# Side-chain swaps in a minibinder against ribosomal protein uS5

The target is uS5, a protein of the small ribosomal subunit, from the Terrabacteria group. The site spans a set of strands and an adjoining helical surface, with hydrophobic side chains flanked by charged ones.

Target sequence: MPRKRIDSNQLENLTERVVQINRVAKVHAGGRHFSFSSVVVVGDGQGHVGVGLGHASEVPESIRKGAEDAKKNMIEVPIHNGTIPHEITVKYGASKVLLKPAAPGTGVVAGASVRAVMEAAGIRDVLTKSLGSNNPVNLTRAALKGLSLMRSREQIMAQRRRVSTSNQKSGNNGSSAVNNGQSTEAQNGQ

Starting 64-residue binder: GWEKLIQEGNRGVKMYPDEEYNRKIIAVYRIERDEDGEPFPKILWAVIQKDPPTEEEVRELLRQ

Predicted starting complex, target first:
């Protein structure tokens, strides 16, 4: 199933952080004209984060467009005890980012681009490493992609329960089923 | 427009009003040179807030 779309209008306490602004110059007869491109991270610190790109002739407008773009593409991140549920390595463009769970008190160990995403999502403790290009836009998007692919602890445990149930049906667990009055293959311990 | 709030050496803090959205964009910049050698303020990062920053907030932003 594709991830459920997030309605950012229902989120509270959204913050915006500008990760990069580039000035783009074009040369015309009679002088130069500039425009601006902004990479903006938006998050609520409660597991919702998005990244957007805005382009405009003025800096404030480029940031506004970037923030609106970010809000349209927000994801929900499964956070447990201030960290992510499992490690993942993800690529975006030439960038490759490793994200690892970390113990309370570790803090966010990341460069500026990845840190902005982790903090906006509400992650307090995480270890990260850039394994490829350090392009700020691609790092930011790689971090977001990595978070979007996370499976929650409930999803992981549900998968393990299904595997365990299948094994029970195909084979008998020794003494746990010894109590067996009931016909389940259950002679299973607890 | 924008307003320069402080500059120390080649780094500074400036504010862009965003009146339509009732907010301020507080940008930290470094003076760099373009391909022609002309100085320009390259924005490093920015924060967004409703009110103008206090003097203490500006100085703290500059030191980050």
């Amino acid at each position: 199933m594709p991830r459920k779309r997030i309605d950012s209008n229902q989120l509270e306490n959204l913050t915006e952080r500008v990760v990069q602004i580039n000035r783009v110059a074009k040369v015309h007869a009679g002088g130069r004209h500039f425009s601006f491109s902004s990479v903006v991270v938006v998050g609520d610190g409660q597991g919702h984060v998005g990244v957007g790109l805005g382009h405009a002739s003025e800096v404030p407008e480029s940031i506004r467009k970037g923030a609106e773009d970010a809000k349209k593409n927000m994801i929900e991140v499964p956070i447990h005890n201030g960290t992510i549920p499992h490690e993942i390595t993800v690529k975006y463009g030439a960038s490759k980012v490793l994200l690892k769970p970390a113990a309370p008190g570790t803090g966010v160990v990341a460069g500026a681009s990845v840190r902005a995403v982790m903090e906006a999502a509400g992650i307090r403790d995480v270890l990260t490493k850039s394994l490829g290009s350090n392009n700020p836009v691609n790092l930011t998007r790689a971090a977001l992609k990595g978070l979007s692919l996370m499976r929650s602890r409930e999803q992981i445990m549900a998968q393990r329960r299904r595997v365990s149930t299948s094994n029970q049906k195909s084979g008998n667990n020794g003494s746990s089923a010894v109590n067996n009055g009931q016909s389940t293959e259950a002679q299973n311990g607890q | 427009g924008w307003e320069k709030l402080i500059q120390e050496g080649n780094r500074g803090v400036k504010m862009y009003p965003d009146e339509e959205y009732n907010r301020k964009i507080i940008a930290v910049y470094r003076i760099e040179r373009d391909e022609d050698g002309e100085p320009f303020p390259k924005i490093l990062w920015a924060v967004i807030q409703k009110d103008p920053p206090t003097e203490e907030e500006v100085r703290e932003l500059l030191r980050q």

All structures are computed, and each effect comes from comparing predicted interfaces rather than from measurement.

At the start, binder Ile43, Ala46 and Ile48 lie along one strand, against target Ile21, Val18 and Glu16, respectively. Binder Tyr16, Asp18, Tyr21 and Ile25 together cover target Val59, Pro60, Ile63 and Arg64. Each step makes one or more swaps in the best binder so far, called the parent, and is compared with it.

## 1. Asp18Ser

With Asp18Ser, the predicted association with the target seems to hold. Asp18, on a binder strand, rests against target Pro60, whereas the shorter serine finds no steady partner. Binder Trp2 also replaces Tyr16 against target Val59. The aspartate contact appears dispensable, and the parent is unchanged.

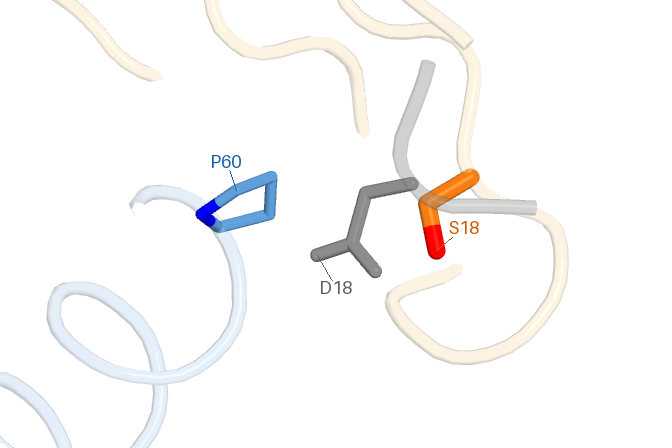
Asp18Ser near target Pro60, with the old side chain gray, the new one orange and target residues blue. Dashes in these pictures mark polar contacts in a single prediction; the text follows the consensus of the predictions, so the two can differ.

## 2. Tyr21Trp

As a result of Tyr21Trp, predicted affinity increases. Both rings at this loop position lie against target Arg64, but the larger indole may offer the arginine a better surface. Binder Trp45 and Val47 pick up target Arg17, and Trp2 takes over target Val59 from Tyr16, while binder Asp18 leaves target Pro60. This variant becomes the parent.

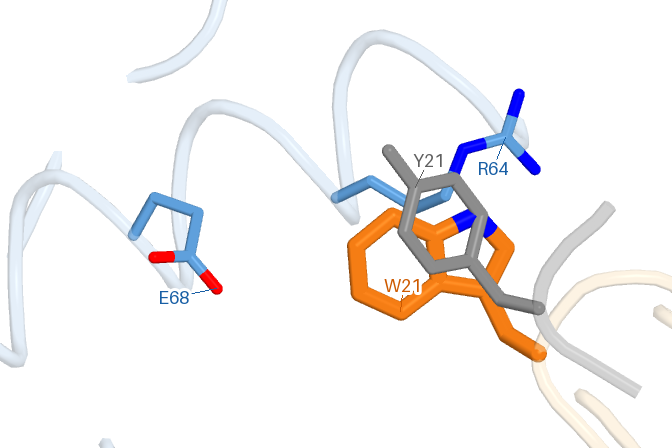
Tyr21Trp with target Arg64 and Glu68.

## 3. Glu20Asp/Phe40Tyr

The predicted binding call for Glu20Asp/Phe40Tyr is a gain. Loop position 20 has no steady target contact in either form, and Tyr40 gives up the packing of Phe40 on target Arg23. Binder Trp21 now also reaches target Ala67, but binder Arg23 loses its salt bridge to target Glu16 and approaches target Lys71. These contacts do not explain the gain. Both swaps are carried forward.

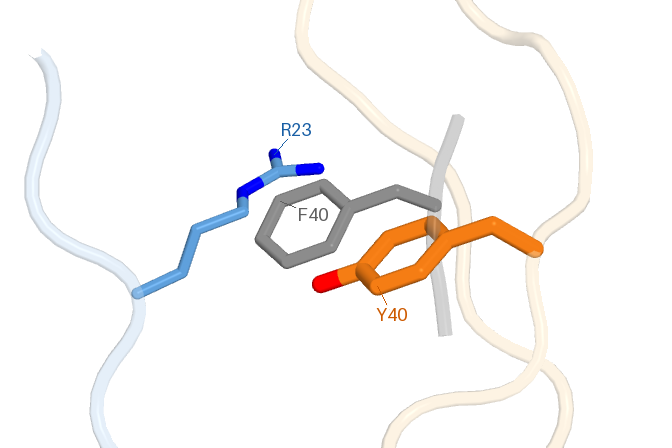
Phe40Tyr beside target Arg23.

## 4. Asp20Glu/Trp21Arg/Ile48Phe

With Asp20Glu/Trp21Arg/Ile48Phe, the modelled association deteriorates sharply, and the binder cannot be placed reliably. In the parent, Trp21 covers target Arg64 and Ala67. Ile48 forms a backbone hydrogen bond with target Glu16 and nestles against Glu16, Val18 and Ile63. A phenyl ring may crowd that spot, although no swap is isolated. The parent stays.

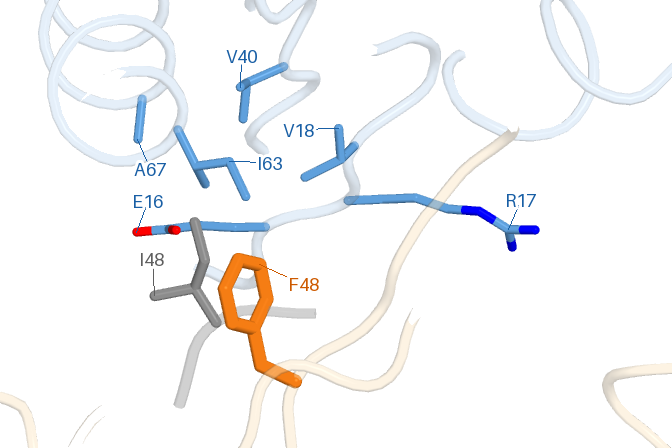
Ile48Phe among target Glu16, Arg17, Val18, Val40, Ile63 and Ala67.

## 5. Ile43Ala/Leu44Ile/Ala46Gly

As a result of Ile43Ala/Leu44Ile/Ala46Gly, expected affinity falls steeply. Ala43 still meets target Ile21, and position 44 remains peripheral. Gly46 keeps the backbone hydrogen bond to target Val18 but loses the packing against it, and binder Trp2 leaves target Pro60. The smaller side chains probably bury less hydrophobic surface, and glycine may loosen the strand. The set is discarded.

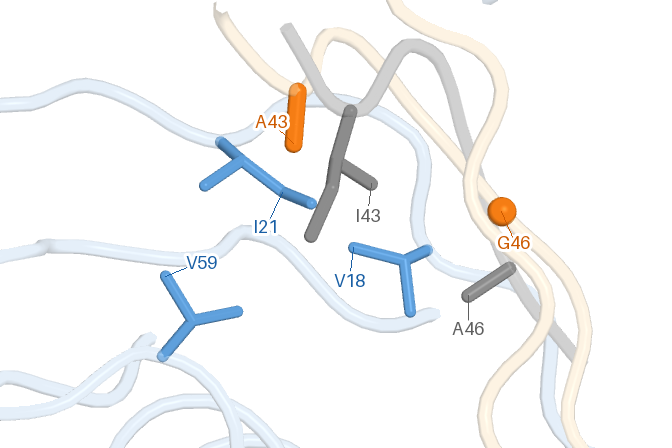
Ala46Gly and Ile43Ala facing target Val18, Ile21 and Val59.

## 6. Ile48Tyr

The computed binding call for Ile48Tyr is a large loss. The isoleucine's fit against target Glu16, Val18 and Ile63 gives way to an uncertain placement of the whole binder. This lone swap suggests that the spot tolerates an aromatic ring poorly, consistent with step 4. Ile48 is retained.

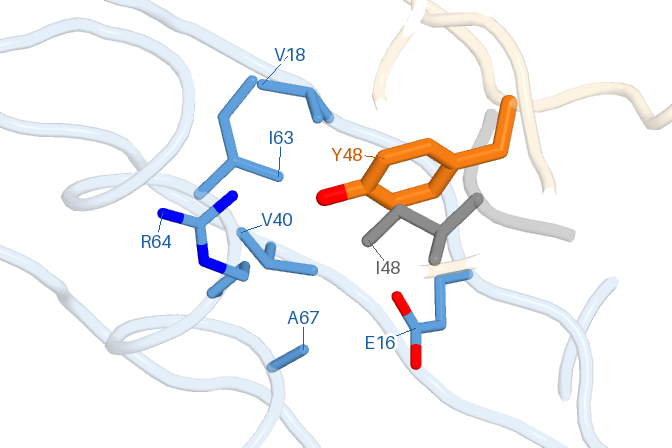
Ile48Tyr among target Glu16, Val18, Val40, Ile63, Arg64 and Ala67.

## 7. Trp45Glu

With Trp45Glu, the predicted association weakens greatly. Trp45, on the same binder strand, lies against target Arg17. Glutamate forms no lasting contact, despite its complementary charge. Lost packing could contribute, but the contacts alone do not establish the cause. The parent stands.

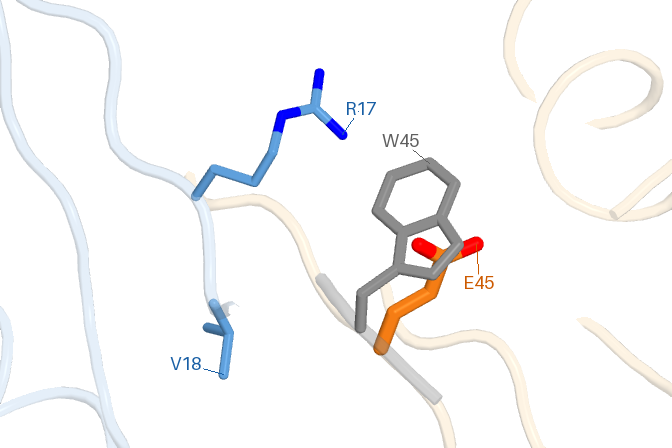
Trp45Glu near target Arg17 and Val18.

## 8. Trp21Arg/Trp45Lys/Ala46Ile

As a result of Trp21Arg/Trp45Lys/Ala46Ile, modelled affinity increases. Ala46 packs only against target Val18, whereas Ile46 spans Val18, Ile21 and Ile63, plausibly filling a hydrophobic hollow. Arg21 stays against target Arg64 despite their like charges. Lys45 loses target Arg17, so losing that contact does not by itself account for step 7.

The binder also shifts. Its Arg23 regains the salt bridge to target Glu16, its Asp34 pairs with target Arg23, and its Trp2 reaches target Val59. Backbone hydrogen bonds at positions 46 and 48 are no longer seen. No swap can take sole credit, and all three enter the parent.

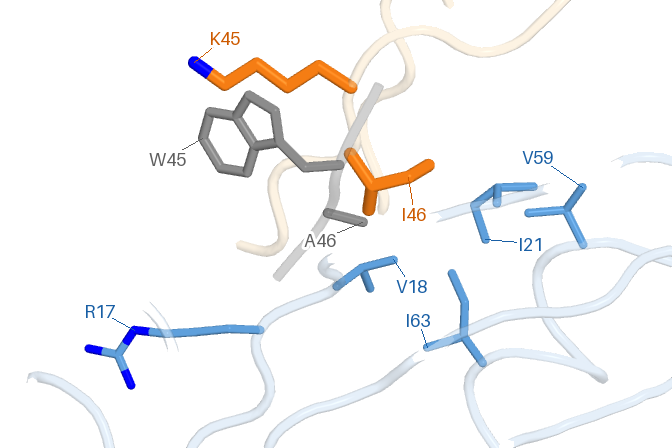
Ala46Ile and Trp45Lys with target Arg17, Val18, Ile21, Val59 and Ile63.

## 9. Glu35Lys/Ile46Leu/Ile48Phe

The predicted binding call for Glu35Lys/Ile46Leu/Ile48Phe is a heavy loss. Leu46 keeps target Val18 and Ile21 but misses Ile63, suggesting that branching matters. Phe48 presses on target Glu16 and Val18, which Ile48 now only grazes. In the loop, Lys35 loses the glutamate's faint contact with target Arg32, perhaps through repulsion. New salt bridges to target Glu16 and Arg32 do not compensate, and the parent is kept.

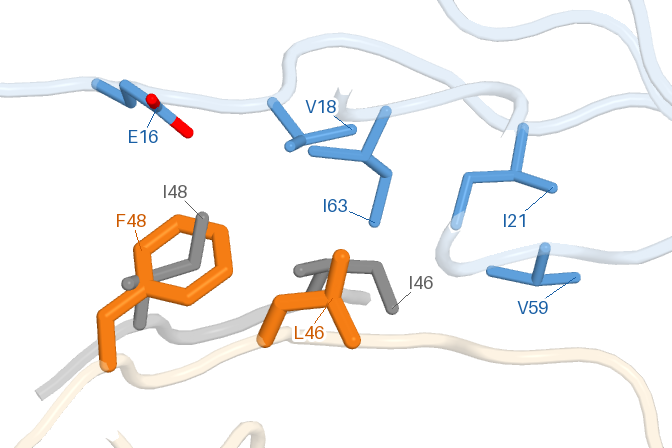
Ile46Leu and Ile48Phe with target Glu16, Val18, Ile21, Val59 and Ile63.

## 10. Glu35Leu/Tyr40Ile

With Glu35Leu/Tyr40Ile, the computed association deteriorates markedly, leaving no dependable binding arrangement. In the current parent, Tyr40 rests on target Arg23 and Glu35 skims target Arg32. Removing a flat ring and a negative charge may suit these arginines poorly. Neither swap is kept.

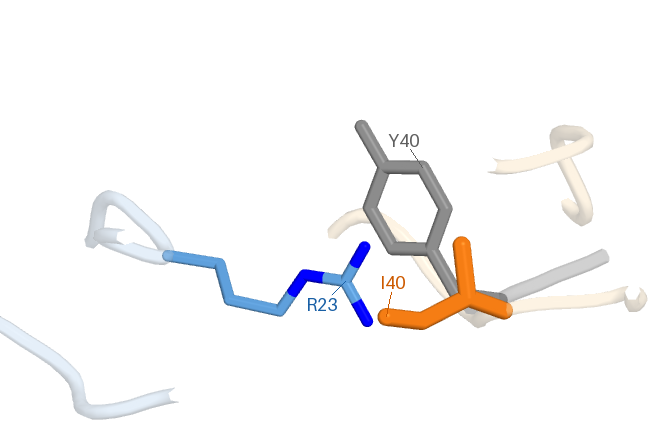
Tyr40Ile beside target Arg23, with the variant overlaid on the parent's pose.

## 11. Arg23Trp/Asp36Met/Tyr40Arg

As a result of Arg23Trp/Asp36Met/Tyr40Arg, predicted affinity drops sharply, and the binder's position becomes uncertain. The swaps remove the charges that pair with target Glu16 and Arg32, and put a positive charge where tyrosine meets target Arg23. Poorer charge complementarity is a likely cause. The parent remains.

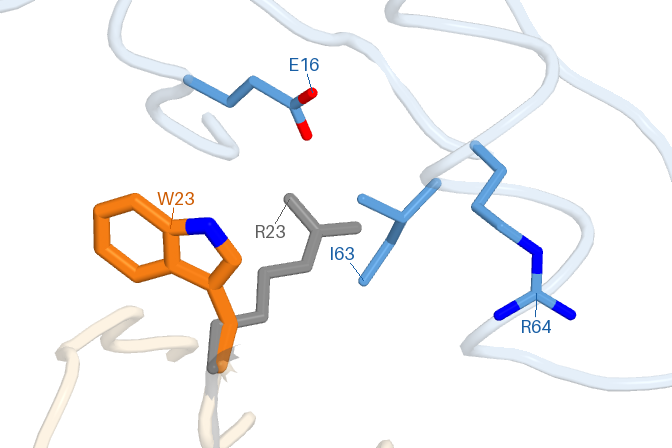
Arg23Trp near target Glu16, Ile63 and Arg64, with the variant overlaid on the parent's pose.

## 12. Tyr16Leu/Glu35Asn/Ile43Tyr

The modelled binding call for Tyr16Leu/Glu35Asn/Ile43Tyr is a large loss. Position 16 moves from target Pro60 to Val59, and binder Trp2 loses both. Asn35 has no steady partner, while Tyr43 keeps the isoleucine's contacts with target Ile21 and Val59. Poorer aromatic cover of the target helix may be responsible, even though binder Asp18 and Arg23 now reach target Pro60. The swaps are dropped.

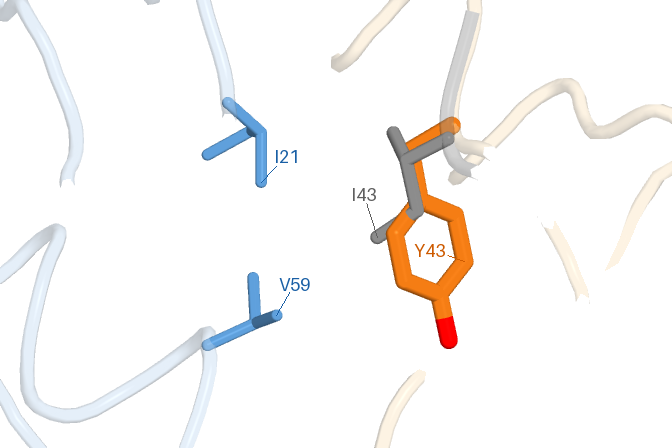
Ile43Tyr against target Ile21 and Val59.

## 13. Tyr16Val/Arg21Glu/Asp36Glu

With Tyr16Val/Arg21Glu/Asp36Glu, the predicted association worsens greatly. Glu21 loses target Arg64 despite the opposite charge, hinting that packing matters more than charge here. Glu36 preserves the salt bridge to target Arg32. Val16 touches target Val59 and Pro60, but binder Trp2 leaves Pro60 and binder Ile43 leaves Val59. The parent is unchanged.

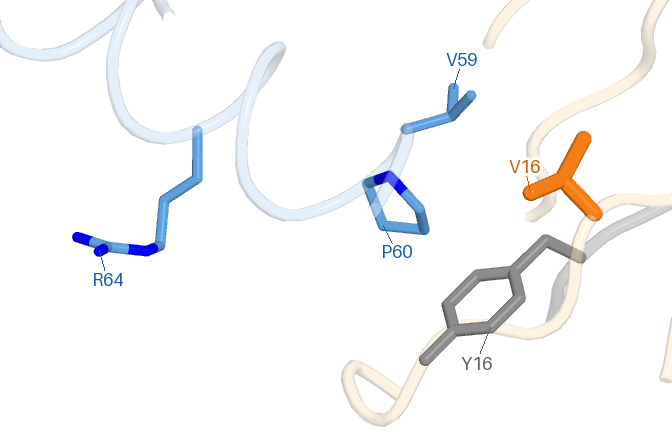
Tyr16Val with target Val59, Pro60 and Arg64.

## 14. Arg21Tyr/Ile48Arg

As a result of Arg21Tyr/Ile48Arg, expected affinity decreases steeply, and no reliable complex emerges. Tyrosine at position 21 sits against target Arg64 in the starting design, so suspicion falls more on Arg48. Its long, charged side chain may fit poorly near target Val18 and Ile63, even with Glu16 close by. Neither swap is adopted.

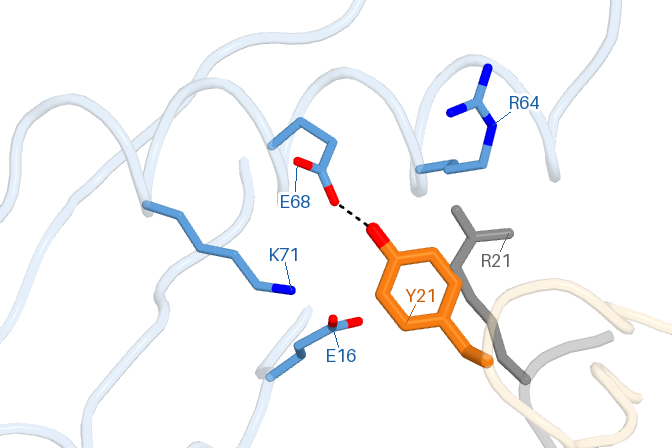
Arg21Tyr with target Glu16, Arg64, Glu68 and Lys71.

## 15. Ile43Leu/Ile46Phe

The computed binding call for Ile43Leu/Ile46Phe is a major loss, with the binder's placement unresolved. The parent's two isoleucines together cover target Val18, Ile21, Val59 and Ile63. Both replacements are hydrophobic but lack the β-branching that favors strands, and phenylalanine may overfill the hollow. The parent stays.

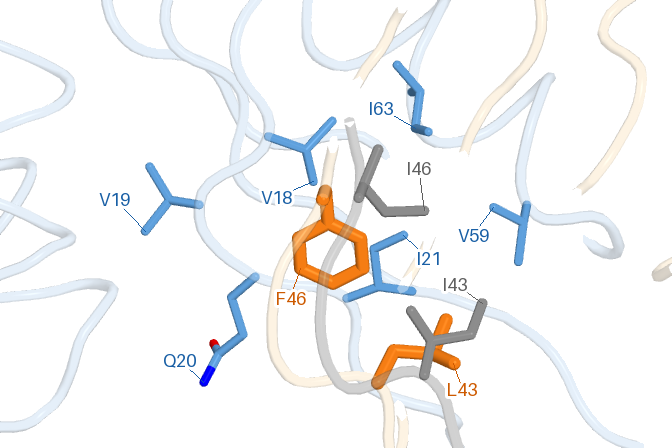
Ile46Phe and Ile43Leu facing target Val18, Val19, Gln20, Ile21, Val59 and Ile63.

## The resulting design

The best design comes from step 8 and differs from the start by Glu20Asp/Tyr21Arg/Phe40Tyr/Trp45Lys/Ala46Ile. Its interface is modelled with confidence, and its predicted binding is far better than that of the start.

Final binder sequence: GWEKLIQEGNRGVKMYPDEDRNRKIIAVYRIERDEDGEPYPKILKIVIQKDPPTEEEVRELLRQ

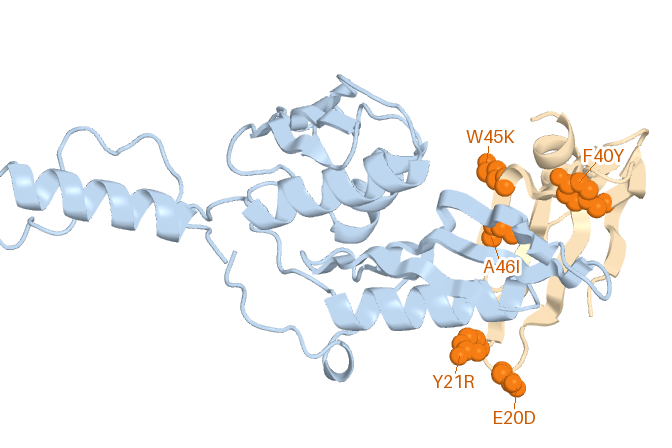
The final complex, with the target pale blue, the binder pale orange and side chains that differ from the start as orange spheres.

## What this target wants from a binder

The predictions favor a binder strand with β-branched hydrophobic side chains, Ile43 and Ile46, over target Val18, Ile21, Val59 and Ile63. Binder Trp2, Tyr16 and Ile25 complete the cover around target Pro60. Position 21 appears to need a side chain that can lie against target Arg64, such as tryptophan or arginine, and the aromatic Tyr40 meets target Arg23.

Around this core, the favored design pairs opposite charges: binder Arg23 with target Glu16, and binder Asp18, Asp34 and Asp36 with target Arg64, Arg23 and Arg32, respectively.

The clearest things to avoid are tyrosine at binder position 48 and glutamate at 45, each sharply unfavorable alone. Phenylalanine or arginine at 48, departures from isoleucine at 43 or 46, and replacements of Tyr16, Glu35 or Tyr40 also fare poorly in the predictions, but are tested only alongside other swaps.